Q: The target is a bacterial PqqD family protein: MDEKYFSRKACWHTMEGQLVVHDSFSEHAPRMITMEPWYAVVFMSADGEHTVGDFVIQMAAQYEAGEPAGLREQIHEIMGTLIEEGILRLHEEPEPLPTYFAEEYFEQDAEIRNQQMQADGLID

The starting binder is a nanobody, numbered sequentially along its chain: DVQLVESGGGLVQPGGSLRLSCVASGFAHSFYYAGWVRQAPGKGLEWVSEIYGDDYINYADSVKGRFAISRDNAKNTLYLQMNRLKPEDTAVYYCARGEENSRALMYAGQGTQVTVSS

Structure prediction before any mutation:
Amino acid sequence: MDEKYFSRKACWHTMEGQLVVHDSFSEHAPRMITMEPWYAVVFMSADGEHTVGDFVIQMAAQYEAGEPAGLREQIHEIMGTLIEEGILRLHEEPEPLPTYFAEEYFEQDAEIRNQQMQADGLID
Amino acid sequence: DVQLVESGGGLVQPGGSLRLSCVASGFAHSFYYAGWVRQAPGKGLEWVSEIYGDDYINYADSVKGRFAISRDNAKNTLYLQMNRLKPEDTAVYYCARGEENSRALMYAGQGTQVTVSS
Repeated sequence: MDEKYFSRKACWHTMEGQLVVHDSFSEHAPRMITMEPWYAVVFMSADGEHTVGDFVIQMAAQYEAGEPAGLREQIHEIMGTLIEEGILRLHEEPEPLPTYFAEEYFEQDAEIRNQQMQADGLID
Repeated sequence: DVQLVESGGGLVQPGGSLRLSCVASGFAHSFYYAGWVRQAPGKGLEWVSEIYGDDYINYADSVKGRFAISRDNAKNTLYLQMNRLKPEDTAVYYCARGEENSRALMYAGQGTQVTVSS
């Protein structure tokens, strides 16, 4: 999975510093998802333009003593959970996020968002 | 077994009012973070309103000033007061509740249909 890019596939907003994910498209939809901080960091880092390996290196660099044992495995487990929930996906090539997944939901224009999602085939 | 049950929808003329209810059961805690979402035919989910803690309330611009979210934790019930309804408000309305992790998520119920038509 380290050579793959990862993207979030849901809208989101923040509320008092807490991430709220709008699950509109998974097989479990509709859901409002909140998550533990580590899961939220992974979801928000999923911009489609970095590989999983790049993210692991970036997170390892946050530790002065070097990469903690099991960090890569923990990140892979978190990503696997988010993929199973249908709100993250892996892909072979870099793909910028569409605006409706990139920007905070309440800062978006709803008509433009709906038009973009329709043009992309997510909604009718 | 956790459950959210929406009710109070119906057919109403433009300019009318409806009050939606969402009753929660099987949860260990009362509502703290909750909201209303809606889905018109062939559209994506639209966030309508949310409430968090005692004093955070937010609305979609399209309903601001017309809709009011509230809760009654003694009854485990979330409300949406909808005034000055427009045809554009026609949708299935779902109650939603936030949890800390993905395994604590639950599906909205079947929703409640609101139809605004002359």

A: The structures and outcomes described here are computed predictions, plausible but unconfirmed by measurement.

Q: The first step gives the binder alanine in place of Tyr52, lysine in place of Asn58 and methionine in place of Leu105. Is that favourable or unfavourable for binding?

A: It is predicted to be strongly favourable, and this becomes the template, the design that further edits build on. The starting binder has no reliable pose. Now its Ala52 packs against target Met15, while its Lys58 hydrogen-bonds to the target's Thr14 backbone and rests against Met15 and Phe106. Binder Met105 finds no steady partner. No single edit can take the credit.

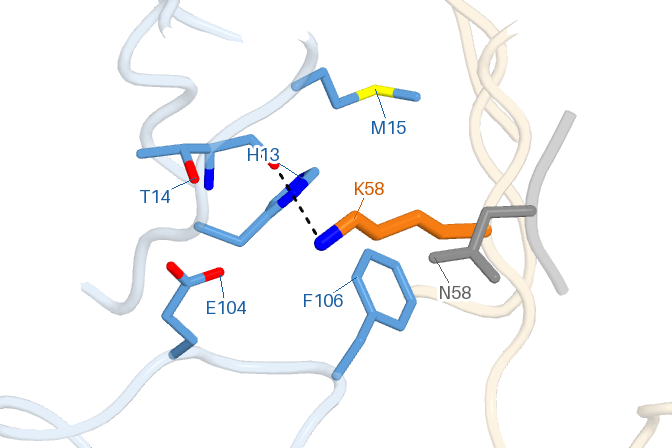
Lysine (orange) in place of Asn58 (gray), with target His13, Thr14, Met15, Glu104 and Phe106 in blue. The close-ups each come from a single predicted structure, whose polar contacts are dashed; some don't hold up in repeat predictions, and the text doesn't count them.

Q: Briefly, what do arginine in place of Tyr59, leucine in place of Gly98 and histidine in place of Arg103 do to binding?

A: They are predicted to impair it severely, leaving no reliable pose. In the template, Arg103 in CDR3, the third binding loop, packs against target Thr81 and forms a salt bridge with target Glu84. Binder Tyr59 and Gly98 only graze the target. Losing the charge pair or crowding position 98 could be responsible.

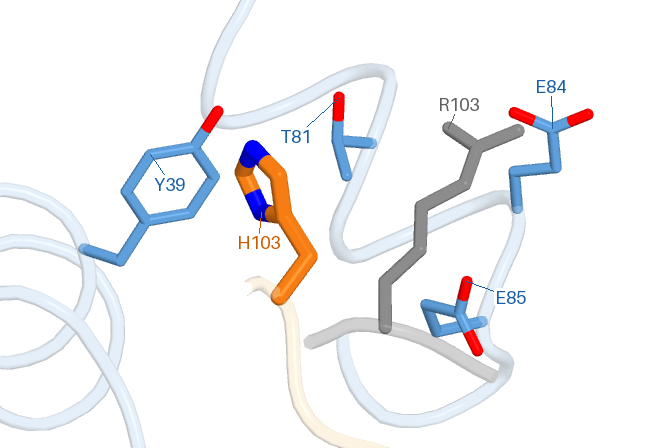
Histidine in place of Arg103, overlaid on the template's pose near target Tyr39, Thr81, Glu84 and Glu85.

Q: Do valine in place of Ile51, phenylalanine in place of Gly98 and threonine in place of Glu100 bring a gain in affinity?

A: No, predicted affinity falls sharply. Position 51 still only brushes target Met15, and position 100 loses a backbone hydrogen bond to target Thr34. The new phenylalanine packs against target Met15, Val20, Met32 and Thr34, but the pose shifts, so the ring may fit only by displacing the binder.

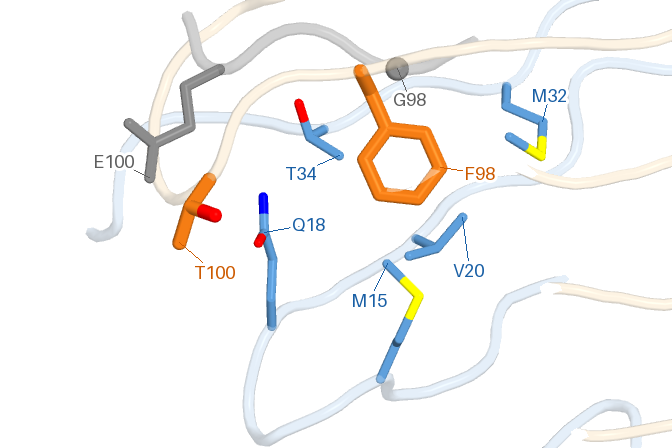
Phenylalanine in place of Gly98 and threonine in place of Glu100, with target Met15, Gln18, Val20, Met32 and Thr34.

Q: Is serine in place of Tyr56 expected to enhance or reduce affinity?

A: It is expected to do neither, so the template stays. This CDR2 tyrosine lies against target Glu16, which serine hardly reaches. Binder Tyr33 and Asp54 gain hydrogen bonds to that glutamate, perhaps compensating, although Asp54 also brings a like charge close.

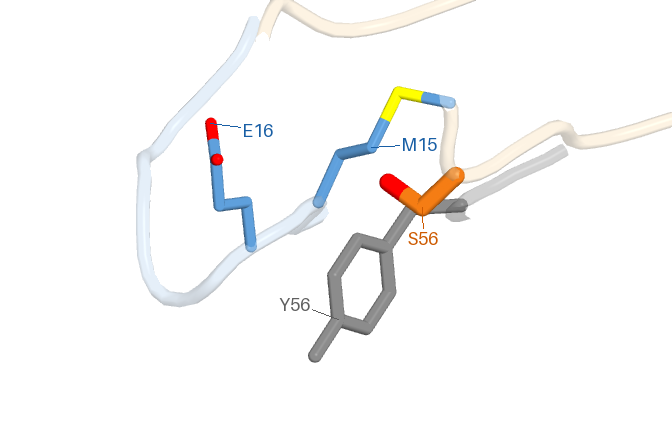
Serine in place of Tyr56, beside target Met15 and Glu16.

Q: Is alanine in place of Gly35 favourable or unfavourable?

A: Strongly unfavourable, by prediction. The glycine, just past CDR1, skims target Met32, while alanine makes no steady contact. The pose shifts: binder Val37 leaves target Pro30, and binder Trp47 loses its hydrogen bond to target Ser24. There may be no room here for even a methyl group.

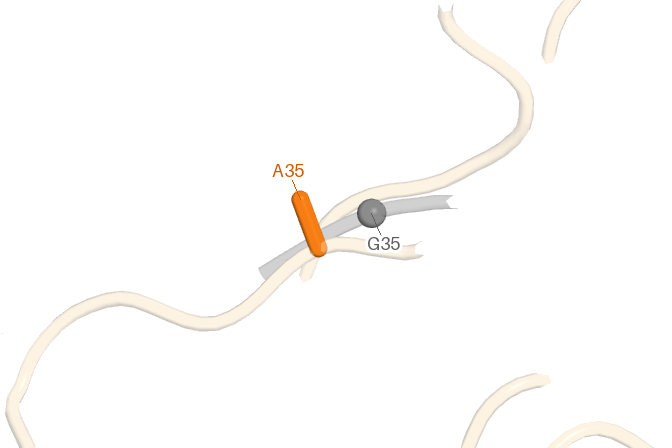
Alanine in place of Gly35, with no target residue close enough to draw.

Q: How do tyrosine in place of Lys58, histidine in place of Tyr59 and proline in place of Glu99 affect binding?

A: They greatly impair modelled binding, and the contacts don't explain why. Tyr58 keeps the lysine's partners and adds target His13, position 59 still grazes target Phe106, and Pro99 retains the backbone hydrogen bond to target Thr34.

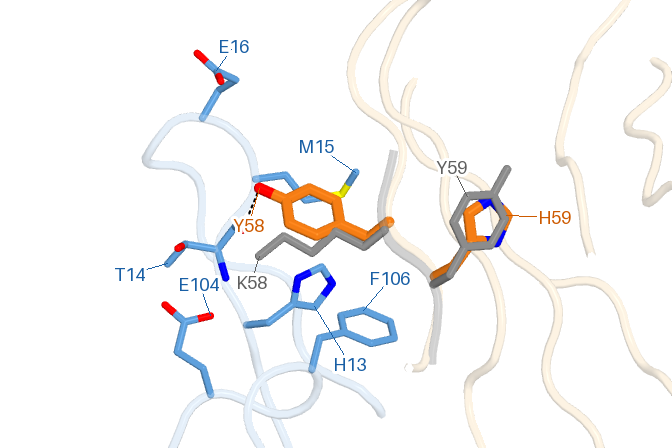
Tyrosine in place of Lys58 and histidine in place of Tyr59, near target His13, Thr14, Met15 and Phe106.

Q: Is arginine in place of Tyr56 a gain-of-affinity edit?

A: No, computed affinity drops steeply. Arginine keeps the packing against target Glu16 and adds a salt bridge to it. However, binder Glu50 comes away from target Met15, and binder Arg103 from target Thr81. These losses may outweigh the new charge pair.

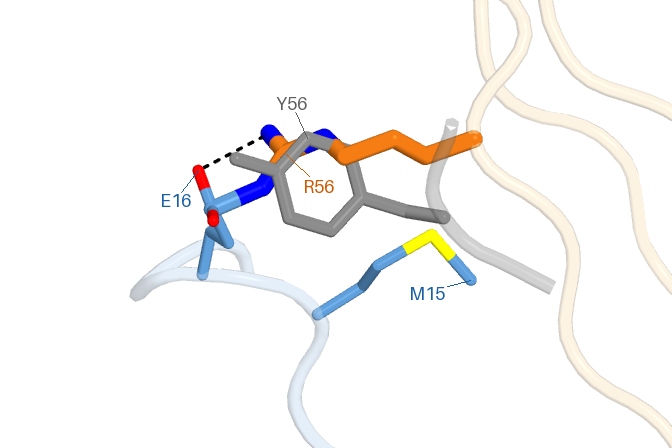
Arginine in place of Tyr56, beside target Met15 and Glu16.

Q: Should valine in place of Gly35, valine in place of Ala52 and glycine in place of Ala104 enhance or reduce affinity?

A: They are expected to reduce it greatly, and the binder can no longer be placed reliably. In the template, Ala52 packs against target Met15, while Gly35 and Ala104 make only glancing contact. Crowding at position 35 would fit the alanine result, though the other edits may contribute.

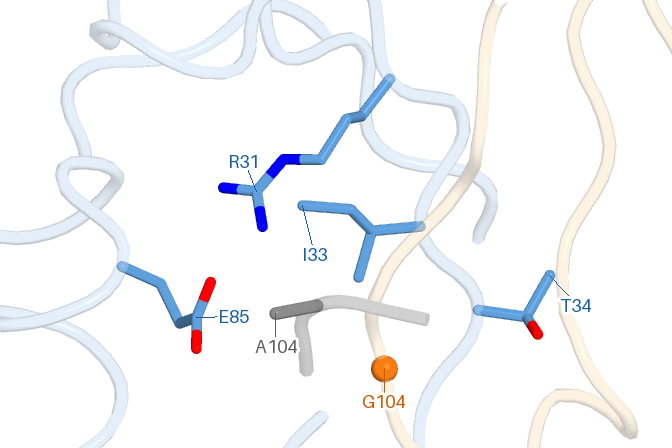
Glycine in place of Ala104, overlaid on the template's pose near target Arg31, Ile33, Thr34 and Glu85.

Q: Is serine in place of Tyr107 favourable or unfavourable?

A: It is predicted to be favourable, and joins the template. At the end of CDR3, tyrosine only brushes target His28, and serine lightly touches target His28, Pro30 and Arg31. Elsewhere, binder Ala96 gains packing against target Met32, and binder Asn101 and Ser102 gain backbone hydrogen bonds to target Gln18 and Thr34 respectively, though some other contacts go. A smaller side chain may let the loop settle better.

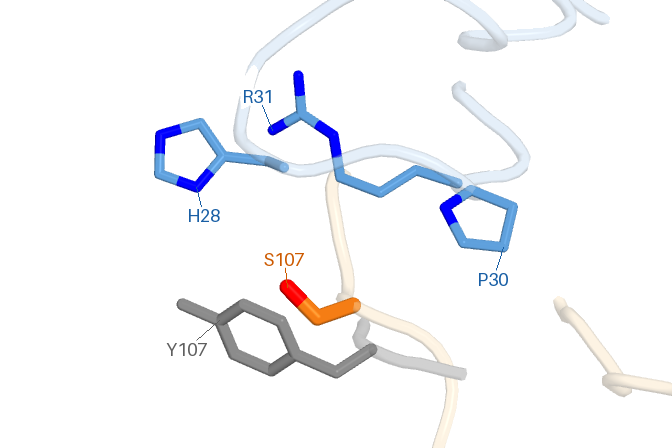
Serine in place of Tyr107, near target His28, Pro30 and Arg31.

Q: Briefly, what does arginine in place of Tyr32 do to binding?

A: It improves predicted binding and is carried into the template. This CDR1 position trades a hydrogen bond to target Glu16 for a salt bridge, and binder Lys58 gains another with target Glu104. A positive charge probably suits the acidic loop residue better than a neutral hydroxyl does.

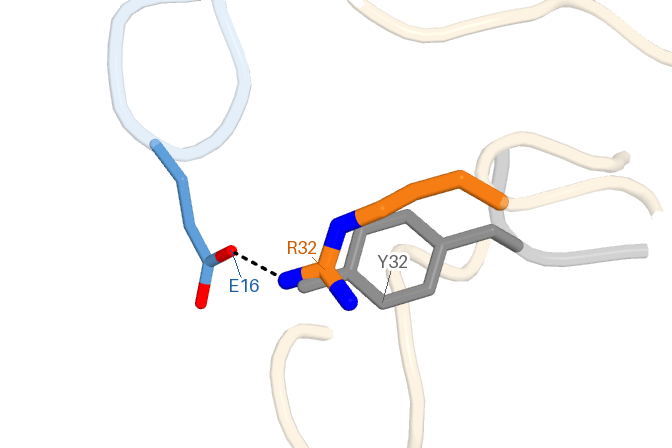
Arginine in place of Tyr32, beside target Glu16.

Q: Is affinity gained with aspartate in place of Tyr56, lysine in place of Asn101 and leucine in place of Ser102?

A: No, modelled affinity falls. Asp56 hydrogen-bonds to the target's Glu16 backbone, and Leu102 packs into a patch including target Ile33, Met35 and Tyr39. But Lys101 has no steady partner, and the backbone hydrogen bonds from positions 101 and 102 to target Gln18, Thr34 and Met35 disappear. The added packing may not repay that loss.

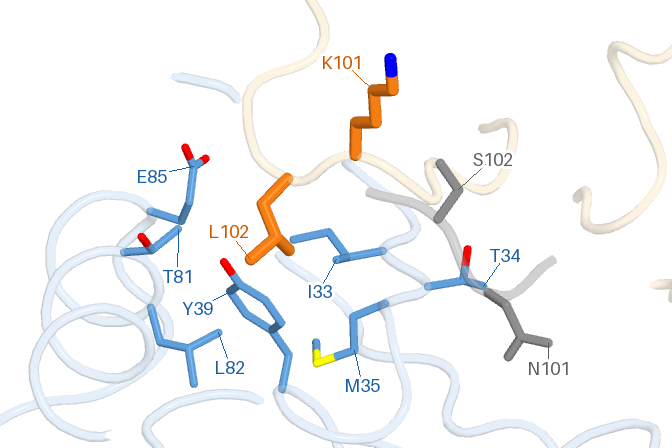
Leucine in place of Ser102 and lysine in place of Asn101, with the template overlaid on the new pose near target Ile33, Thr34, Met35 and Tyr39.

Q: Is threonine in place of Lys58 expected to enhance or reduce affinity?

A: Neither is expected, and lysine stays. Threonine keeps the packing against target Phe106 but gives up target Thr14, Met15 and Glu104. The lysine's hydrogen bond and salt bridge therefore seem dispensable.

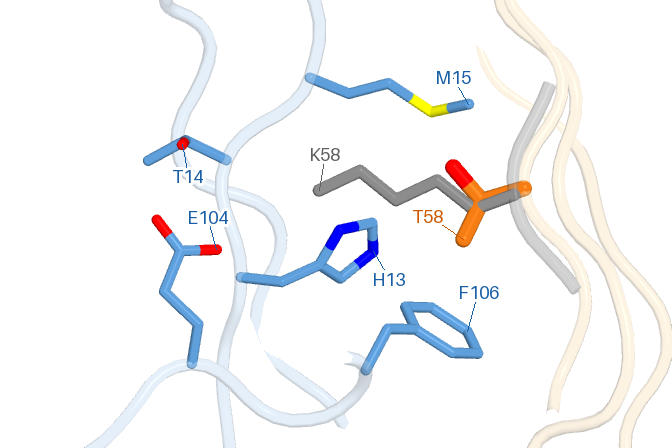
Threonine in place of Lys58, with target His13, Thr14, Met15, Glu104 and Phe106.

Q: Are arginine in place of Tyr33, methionine in place of Ala34 and lysine in place of Asn101 favourable or unfavourable together?

A: They are computed to be very unfavourable. Tyr33 packs against target Met15 and Gln18, whereas arginine hydrogen-bonds to both and pairs with target Glu16. Position 34 remains peripheral, and position 101 moves from target Gln18 and Pro37 to Thr34 and Tyr39. Binder Ala96 and Ser102 lose contacts, and binder Glu100 approaches target Glu36. That rearrangement and repulsion may cancel the gains and more.

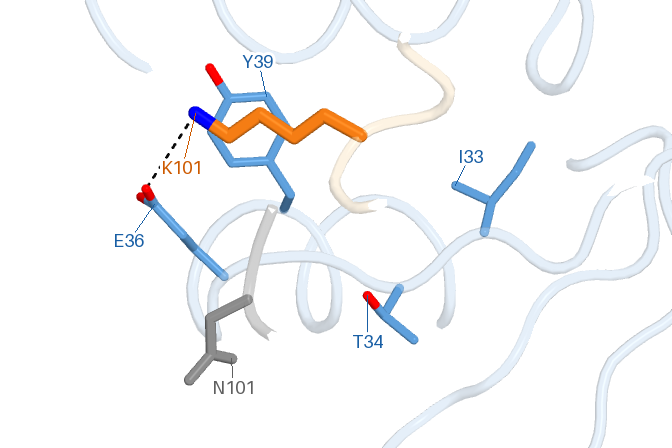
Lysine in place of Asn101, with the template overlaid on the new pose near target Ile33, Thr34, Glu36 and Tyr39.

Q: What does lysine in place of Arg103 do to binding?

A: It is predicted to impair it. In the current template, this arginine lies against target Met35, Glu36 and Tyr39, with a salt bridge and backbone hydrogen bond to Glu36 and a hydrogen bond to Tyr39. Lysine holds none of these, and binder Ser102 and Ala104 lose backbone bonds too. Arginine's flat, hydrogen-bonding guanidinium group seems to matter beyond its charge.

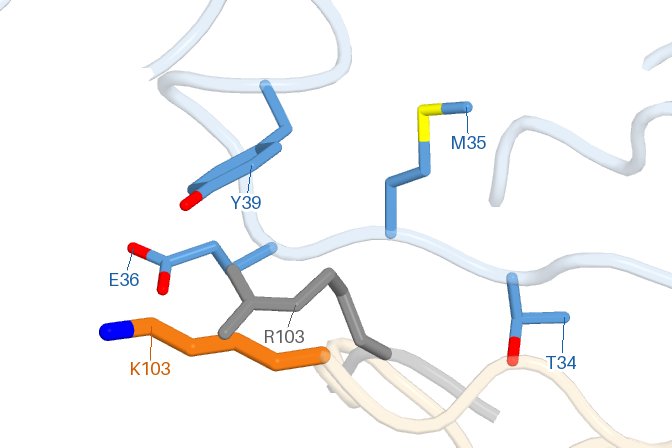
Lysine in place of Arg103, near target Thr34, Met35, Glu36 and Tyr39.

Q: Is tryptophan in place of Ser107 a gain-of-affinity edit?

A: No, predicted affinity is much lower. Both residues only skim the target around Arg31, but binder Arg103 loses its packing against target Met35, and binder Ala104 its backbone bond with target Thr34. As with tyrosine here, a bulky ring may keep CDR3 from seating well.

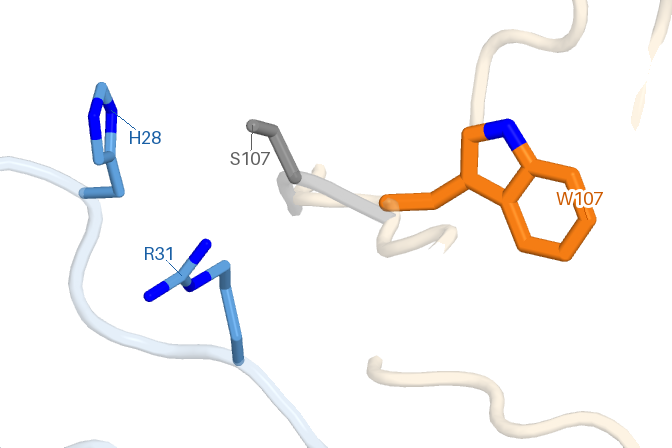
Tryptophan in place of Ser107, near target His28 and Arg31.

Q: Should phenylalanine in place of Tyr33 enhance or reduce affinity?

A: It is expected to do neither, so tyrosine remains. The ring still packs against target Met15 and Gln18 and also reaches target Val20, suggesting that the hydroxyl adds little on this largely nonpolar strand surface.

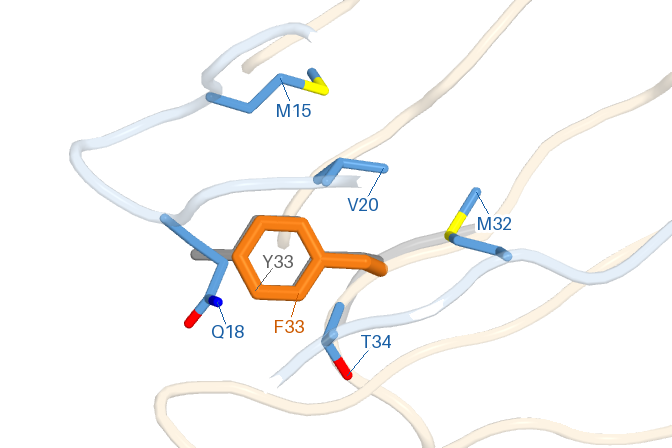
Phenylalanine in place of Tyr33, with target Met15, Gln18, Val20, Met32 and Thr34.

Q: Is proline in place of Arg103 favourable or unfavourable?

A: Highly unfavourable, according to the prediction. The arginine's network with target Met35, Glu36 and Tyr39 gives way to faint contact with target Thr34 and Glu85, and binder Tyr33 and Lys58 also lose contacts. Proline lacks arginine's reach and charge, and its rigid ring may distort the loop.

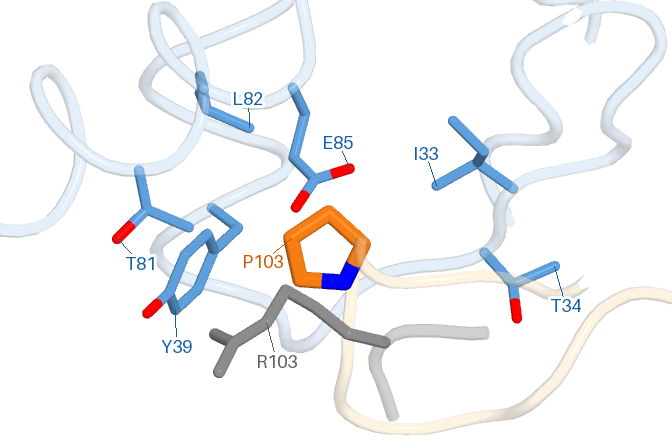
Proline in place of Arg103, with the template overlaid on the new pose near target Ile33, Thr34, Tyr39 and Glu85.

Q: Briefly, how does phenylalanine in place of Tyr56 affect binding?

A: No real effect is predicted, and the template is unchanged. Either ring rests against target Glu16, so the hydroxyl appears unnecessary.

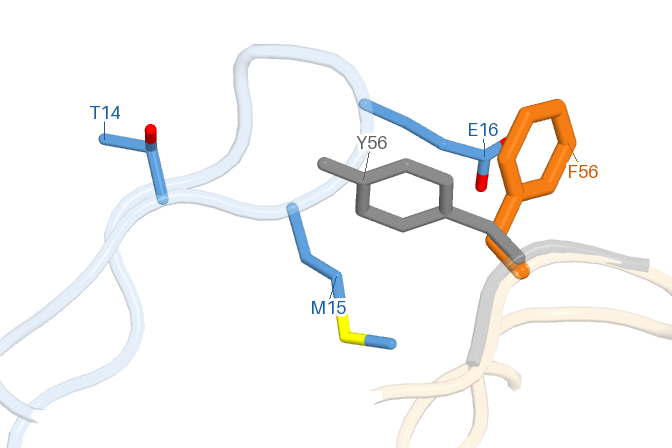
Phenylalanine in place of Tyr56, near target Thr14, Met15 and Glu16.

Q: Which design comes out best overall?

A: The template carrying Arg32, Ala52, Lys58, Met105 and Ser107 has a confidently modelled interface and is predicted to bind far better than the start. Its sequence is: DVQLVESGGGLVQPGGSLRLSCVASGFAHSFRYAGWVRQAPGKGLEWVSEIAGDDYIKYADSVKGRFAISRDNAKNTLYLQMNRLKPEDTAVYYCARGEENSRAMMSAGQGTQVTVSS

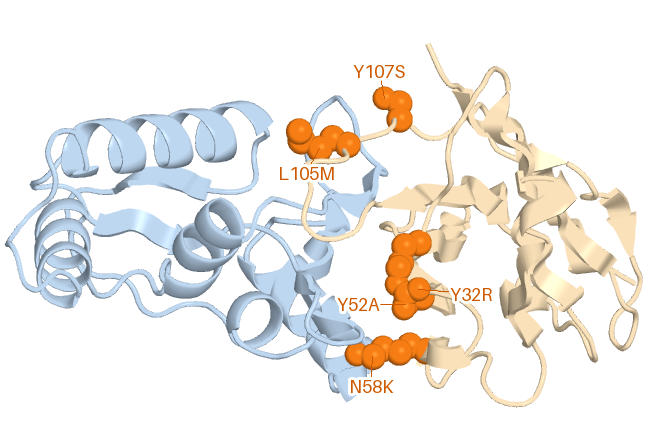
The whole final complex, with the target pale blue, the binder pale orange and the side chains that differ from the start as orange spheres.

Q: What does this target want from a binder?

A: The predictions favour arginine at binder position 32, facing target Glu16, and at 103, facing target Glu36 and Tyr39, with CDR3 forming backbone hydrogen bonds along target Thr34 and Met35. An aromatic ring at binder position 33 and alanine at 52 cover target Met15, though the alanine's benefit is never isolated. Binder Trp47 and Glu50, both unedited, add packing and hydrogen bonds around target His13, His22, Ser24 and Met32, while binder Met105 lies against target Arg31, Ile33 and Glu85.

The predictions also favour keeping binder positions 35 and 107 small, as glycine and serine, and possibly retaining Gly98. Position 58 accepts lysine or threonine, and 56 accepts tyrosine, phenylalanine or serine. They disfavour arginine at 56, bulk at 35 or 107, and replacing Arg103. Extra contacts that come at the cost of the existing fit tend to lower predicted affinity.